Edits to an antibody Fv against thioredoxin

The target is thioredoxin from Mycoplasmatota: MYKKLLKNELNNQHLNGKAIVAFRAVWCPPCQMIEPELKRLTEENEDINVFDFDVDQNIEFAREMGVSSIPSLFYYKNGSLINSTKGYMPAEELKKQLEK

The starting Fv, numbered sequentially along each chain: VH: EVQLVQSGAEVKEPGSSVKVSCKASGGNVDKDLISWVRQAPGQGLEWMGVILMKYSAANYAQKFQGRVTITADESTTTVYMELSSLRSDDTALYYCARILSSFSLYFDDDNPEFPWGQGTLVTVSS VL: AIRMTQSPSSLSASVGDRVTITCRASQSISIYLNWYQQKPGKAPKVLIYGASKLQSGVPSRFSGSGSGTDFTLTISRLQPEDFATYYCQQGYLSPYSFGGGTKVEIK

Backbone model:
Amino acid sequence: MYKKLLKNELNNQHLNGKAIVAFRAVWCPPCQMIEPELKRLTEENEDINVFDFDVDQNIEFAREMGVSSIPSLFYYKNGSLINSTKGYMPAEELKKQLEK
Amino acid sequence: EVQLVQSGAEVKEPGSSVKVSCKASGGNVDKDLISWVRQAPGQGLEWMGVILMKYSAANYAQKFQGRVTITADESTTTVYMELSSLRSDDTALYYCARILSSFSLYFDDDNPEFPWGQGTLVTVSS
Amino acid sequence: AIRMTQSPSSLSASVGDRVTITCRASQSISIYLNWYQQKPGKAPKVLIYGASKLQSGVPSRFSGSGSGTDFTLTISRLQPEDFATYYCQQGYLSPYSFGGGTKVEIK
Repeated sequence: MYKKLLKNELNNQHLNGKAIVAFRAVWCPPCQMIEPELKRLTEENEDINVFDFDVDQNIEFAREMGVSSIPSLFYYKNGSLINSTKGYMPAEELKKQLEK
Repeated sequence: EVQLVQSGAEVKEPGSSVKVSCKASGGNVDKDLISWVRQAPGQGLEWMGVILMKYSAANYAQKFQGRVTITADESTTTVYMELSSLRSDDTALYYCARILSSFSLYFDDDNPEFPWGQGTLVTVSS
Repeated sequence: AIRMTQSPSSLSASVGDRVTITCRASQSISIYLNWYQQKPGKAPKVLIYGASKLQSGVPSRFSGSGSGTDFTLTISRLQPEDFATYYCQQGYLSPYSFGGGTKVEIK
């Protein structure tokens, strides 16, 4: 599933399996380009979840994660952070970050 | 310094298509957002769309959705804009340009560049 | 889409005058506004980015101010080479719209 969240709505069960935590903003053109790719990723892969955080509504969470540019994506497998990336990627490249 | 050089003027019949090229040189533009902006004679500037050259990701103004296609060739650092189903009110000077800046949250680009191509006149006969 | 309303549409001023051009956005665009100068037969050239930041190589008589919905371009001590049309452009939300332009005539 693809879901826009606030920090206090994220729990440990969200990060089980394959998950992406994304940091984006309304005013960011690459963020606007990646949103349909994040949705398509979850539509084509039922085992992948994406949790999308607006940095203007999640300032402290973005700082805790060390976000310095957007879009920033954090890749989780079975609750563990396995990778992070910056910038636009299509769904196919996003999926590769989650696979060994 | 980045330079944008566009293809030459074109005269087109109504109902046809035009494809304008925009070659980037003098820098690294494959990570940049390149927009297409047009200006009808005696009129203001109108944004048409933008492409991120890497992965050829593009967004279009709704007015042009379905008629405009913006593509890129990374090997030649060239962006293309194709406008189909041409009509007389598409007569304009077409520019490629960088009009959007860096997306860093905490570190602004100290010396952003906003290059514009020289413009390509497209005339659609009435 | 965010509508950018620019005023005045034209003005006449003398060399040495202080000139003020305004731009109003239909919704908040924060500071994501650029100002451009366009001379006849030339491509636009950026003067100000991020509402108030002066582009490298642009004379310091140009300044920008504002945030949210109301923005101003100021030319202190207008020069003969400042005869041009000026445009604002929002970079906040696609489509990245331009104002209608302000033609500045020197005389």

All structures and binding effects described here are predicted by computer, and none has been measured in the laboratory.

Trial 1. VH F103Y and VL S94G are made together. VH F103 rests against target C28, P29 and P30, while VL S94 only grazes target Q32. The predicted effect is positive, and the pair enters the parent sequence. Y103 keeps the same three partners and G94 has no lasting contact, while VH Y55 adds target M89 and VH L105 adds target V67. Tyrosine preserves a flat ring against the two prolines, but the gain cannot be assigned to either edit.

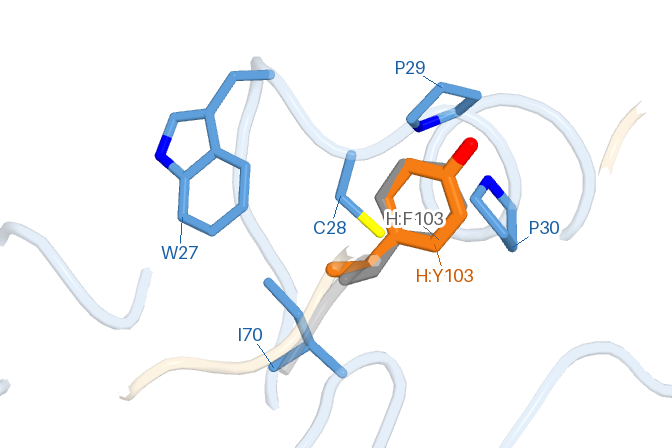
VH F103Y beside target W27, C28, P29, P30 and I70, with the old side chain gray, the new one orange and target residues blue. Each close-up shows one of several predicted models, with close polar atoms joined by dashes; a bond that most other predictions lack is treated as absent in the text.

Trial 2. VH L100V shortens a CDR-H3 side chain that leans on target P29. Predicted affinity is lower, so leucine stays. Valine loses that contact and the Fv shifts, gaining some contacts but giving up the hydrogen bond from VH S104 to the backbone of target S68, along with packing on target V55 and M89. Valine is probably too short to reach the proline.

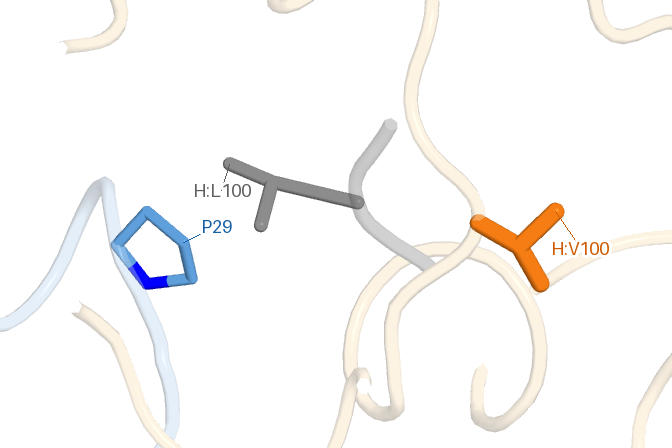
VH L100V beside target P29.

Trial 3. VH S102N exchanges one small polar residue for another at a position with no stable target contact. Predicted affinity is essentially unchanged, and the edit is set aside. Asparagine also stays clear of the target, which likely explains the tolerance. Elsewhere, backbone hydrogen bonds form between VL Y92 and G94 and target Q32, and VH L105 stops packing on target S68.

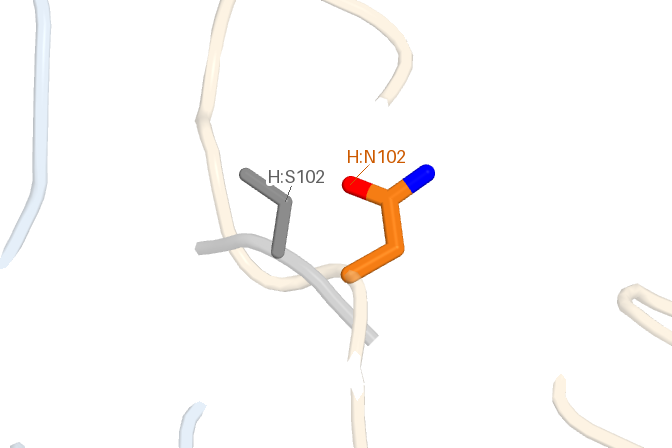
VH S102N, with no target residue near enough to draw.

Trial 4. VH N59H replaces a CDR-H2 residue that just brushes target M33. The predicted effect is negative, and asparagine is kept. Histidine does pack against M33, but VH Y55 loses target M89. The ring may gain its contact at the cost of how the rest of the loop sits.

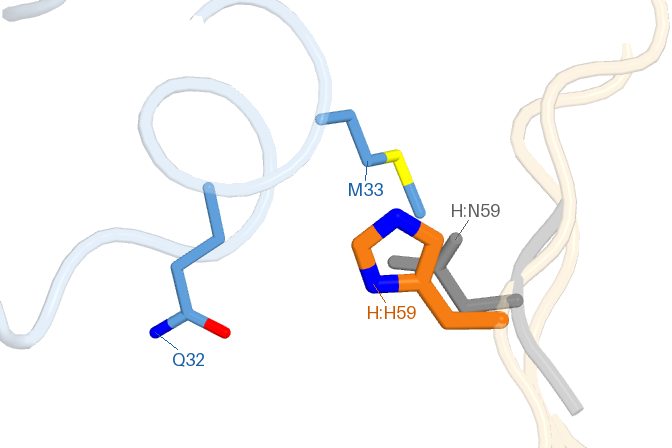
VH N59H beside target Q32 and M33.

Trial 5. VH Y55G removes a side chain that lies across target Y88, M89, P90 and E93. Predicted affinity is much lower, and the edit is dropped. The variant has no reliable modelled placement on the target. Glycine leaves nothing to cover this largely nonpolar patch and may also loosen CDR-H2.

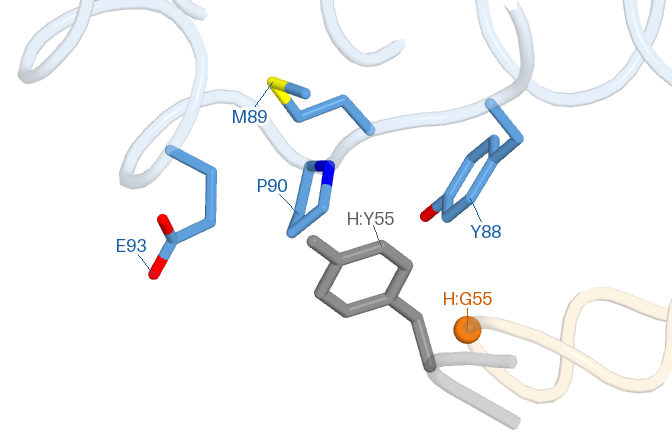
VH Y55G beside target Y88, M89, P90 and E93.

Trial 6. VH Y55H puts a smaller, more polar ring against those same four target residues. The predicted effect is strongly negative, so tyrosine remains. Histidine holds Y88 and P90 but misses M89 and E93, and the Fv moves, rearranging the CDR-H3 contacts. Taken with the glycine result, this suggests that the patch needs the reach and broad face of tyrosine.

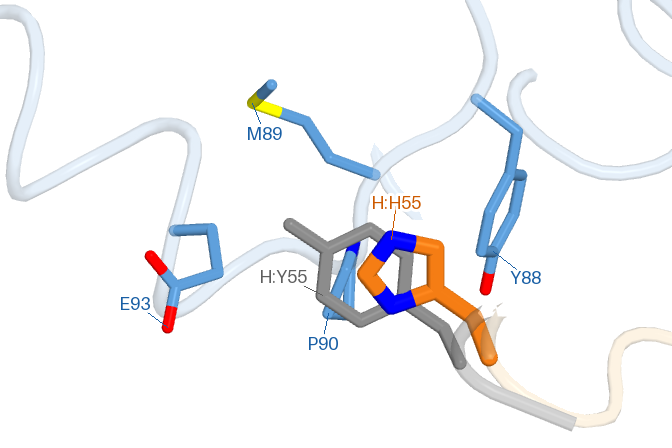
VH Y55H beside target Y88, M89, P90 and E93.

Trial 7. This trial combines VH V50A, VH A57R and VL Y96H. VH V50 skims target M33, VH A57 sits against target Y88, and VL Y96 rests on target P29. Predicted affinity falls a long way, and none of the edits is retained. No dependable complex emerges. A long, charged arginine may fit poorly where alanine sat, and the other two edits remove nonpolar surface, but their shares cannot be separated.

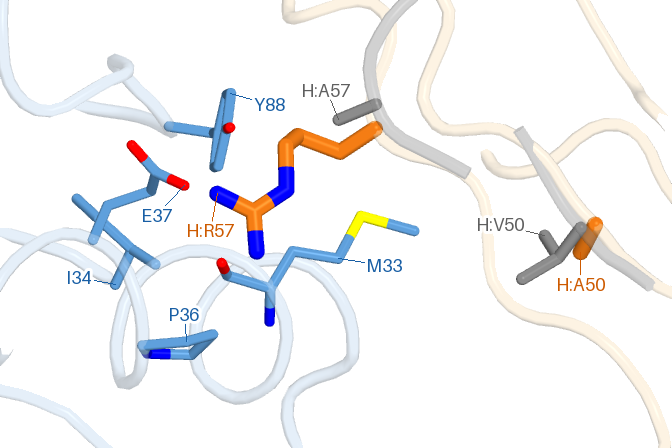
VH A57R and V50A, laid onto the parent's pose, near target M33, E37 and Y88.

Trial 8. VH A57P alone replaces the alanine next to target Y88. Predicted affinity is higher, and proline joins the parent sequence. It touches both Y88 and target M33. The Fv shifts so that VH Y106 meets target W27 and VH F107 meets target S69, while VH L100, S104 and L105 lose contacts. Similar shifts accompanied the losses in trials 2 and 6, so the likelier benefit is proline itself, a compact nonpolar ring that may also stiffen the loop.

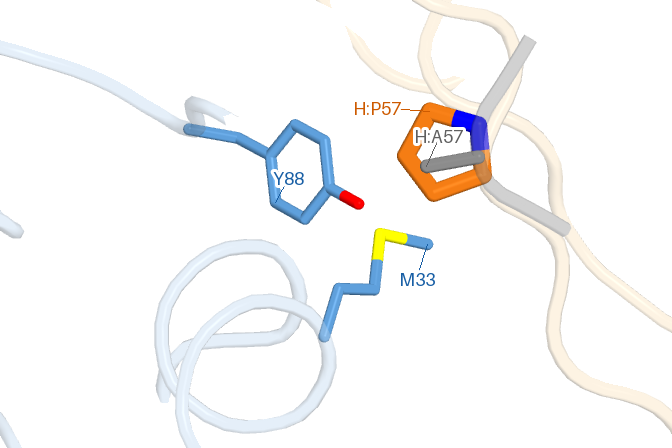
VH A57P beside target M33 and Y88.

Trial 9. VH Y103I replaces a tyrosine that now packs against target W27, C28, P29 and P30 and hydrogen bonds to the backbone of target I70. The predicted effect is negative, leaving the parent sequence as it is. Isoleucine makes only glancing contact with W27, C28 and I70, although VL Y32 and Y92 pick up target W27 and V26, respectively. A short, branched side chain probably cannot fill the ring's place, and it has no hydroxyl to offer.

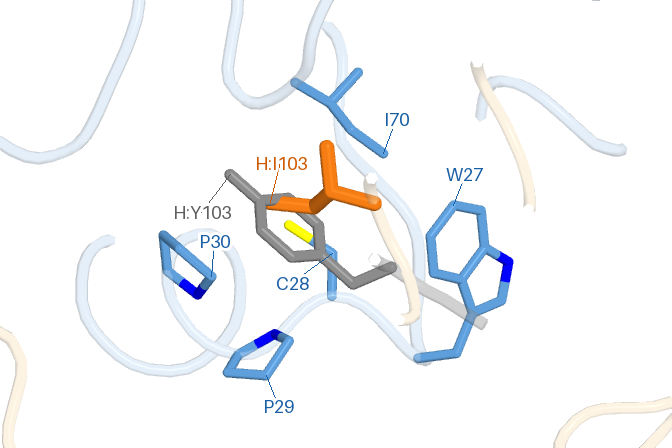
VH Y103I beside target W27, C28, P29, P30 and I70.

Trial 10. VH Y103L puts leucine in place of that tyrosine, between target residues 27–30 and I70. With leucine, predicted affinity is lower, and tyrosine is retained. Leucine packs on W27, C28, P30 and I70 but lacks the P29 contact and the hydrogen bond. Both aliphatic replacements suggest that hydrophobicity alone is insufficient, though they do not distinguish the value of the ring from that of its hydroxyl.

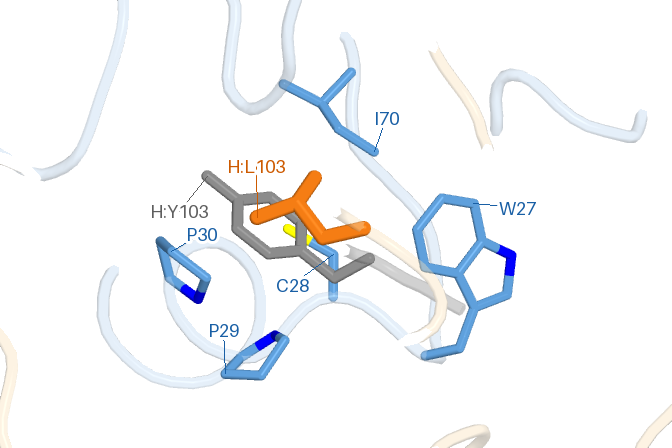
VH Y103L beside target W27, C28, P29, P30 and I70.

Trial 11. VH P57D is paired with VL Y96V. The proline lies against target M33 and Y88, while the tyrosine now only brushes target W27 and P29. The predicted effect is sharply negative, and both edits are discarded. The Fv cannot be placed with confidence. Aspartate would bring a charge to a nonpolar contact near the acidic target E37, but the loss of the VL ring could matter as well.

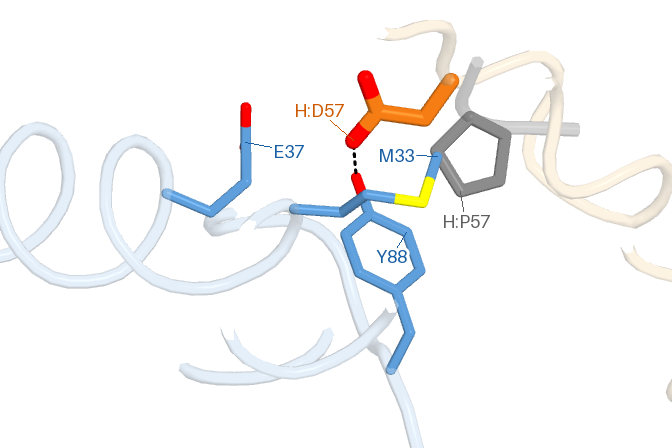
VH P57D near target M33, E37 and Y88.

Trial 12. VL Y96W enlarges the ring that lightly touches target W27 and P29. The predicted effect is about neutral, so tyrosine stays. Tryptophan packs more fully on P29 with no evident benefit. The position seems to accept either large aromatic residue.

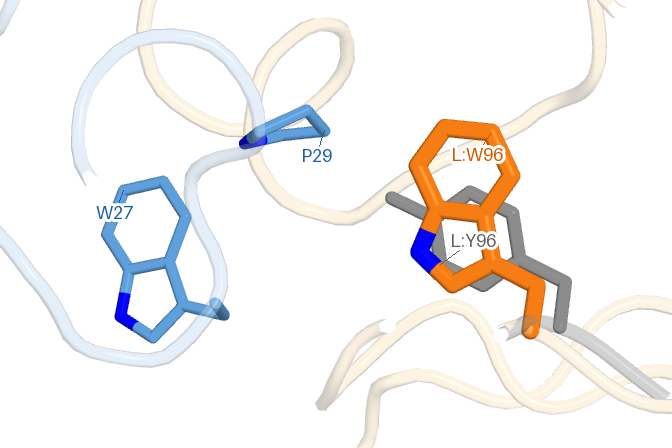
VL Y96W beside target W27 and P29.

Trial 13. VL Y32H changes a CDR-L1 residue that touched target W27 in the starting design but has no consistent contact in the parent sequence. Predicted affinity rises, and histidine is carried forward. It packs against W27. VH L100 and L105 regain target P29 and V55, and VH Y103 forms a backbone-to-backbone hydrogen bond with target I70, while VH Y106 and F107 lose target W27 and S69. The smaller ring may fit better beside the tryptophan and let CDR-H3 resettle.

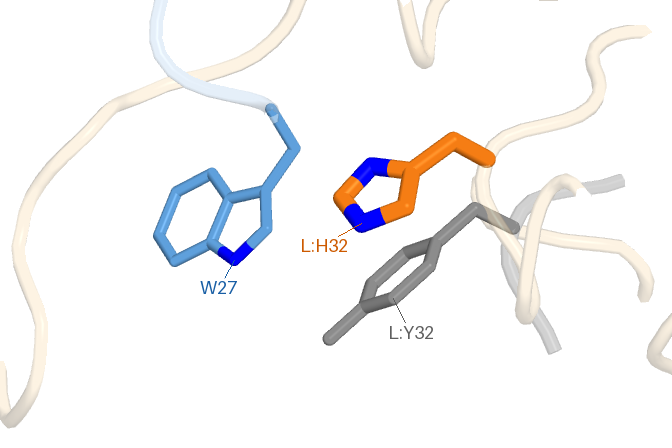
VL Y32H beside target W27.

Trial 14. VH V29F and VH S102N alter two residues that make no steady contact with the target. Predicted affinity stays about level, and neither edit is adopted. Neither new side chain engages the target, which fits the result. The backbone-to-backbone hydrogen bond between VH Y103 and target I70 disappears at no apparent cost.

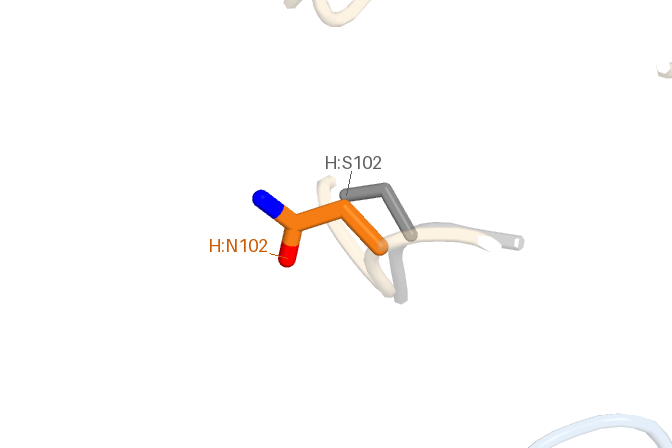
VH S102N, with no target residue within drawing range.

Trial 15. VH V50I, VH S102N and VL G94L come together. VH V50 grazes target M33, and the other two have no persistent contact. The predicted effect is positive, and all three enter the parent sequence. L94 packs on target P29 and Q32, and both it and VL Y92 make backbone hydrogen bonds to Q32. I50 still only grazes M33 and N102 remains free, while VH L52 loses M33 and VH Y103 loses target C28 and P29. Leucine's added packing is the most plausible source of the gain, but no variant isolates it.

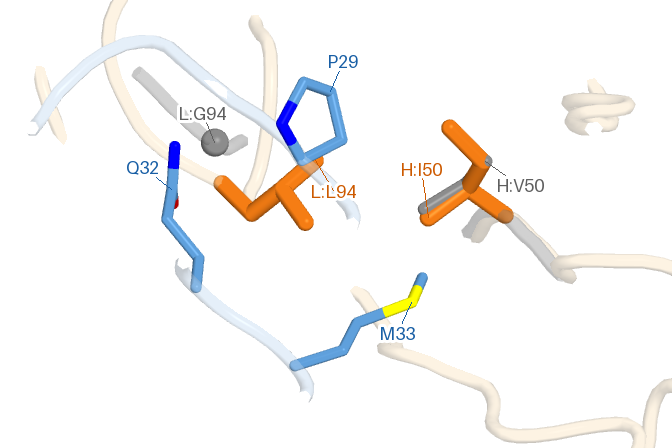
VL G94L and VH V50I near target P29, Q32 and M33.

The design from trial 15 is the best overall, with a confidently modelled interface and much higher predicted affinity than the start. It carries VH V50I, A57P, S102N and F103Y, and VL Y32H and S94L.

Its sequence is: VH: EVQLVQSGAEVKEPGSSVKVSCKASGGNVDKDLISWVRQAPGQGLEWMGIILMKYSPANYAQKFQGRVTITADESTTTVYMELSSLRSDDTALYYCARILSNYSLYFDDDNPEFPWGQGTLVTVSS VL: AIRMTQSPSSLSASVGDRVTITCRASQSISIHLNWYQQKPGKAPKVLIYGASKLQSGVPSRFSGSGSGTDFTLTISRLQPEDFATYYCQQGYLLPYSFGGGTKVEIK

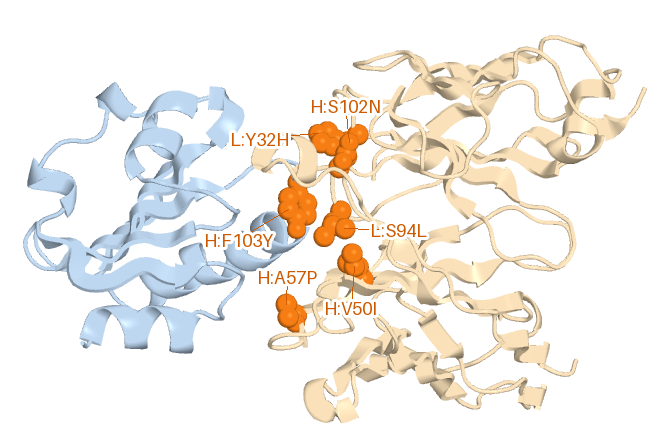
The final complex, with the target pale blue, the binder pale orange and side chains that differ from the start as orange spheres.

The predictions favor a binder that covers two neighboring, largely nonpolar patches. On target Y88, M89, P90 and E93, they favor the full tyrosine ring at VH 55, supported by VH L52 and by a compact proline at VH 57 that bridges Y88 and M33.

Around target V26 to Q32, they favor rings against W27, supplied by VL H32, VL Y92 and VH Y106, and leucines against P29 and P30, supplied by VH L33 and, for P29, VL L94. The VL backbone provides hydrogen bonds to Q32. Tyrosine at VH 103 and leucine at VH 100 are preferred to the replacements tried, although neither is among the final model's firm contacts.

The changes to avoid are smaller side chains at VH 55 or 100, aliphatic ones at VH 103, and histidine at VH 59. Charge at VH 57 and smaller residues at VL 96 are also suspect, though they were only tested together.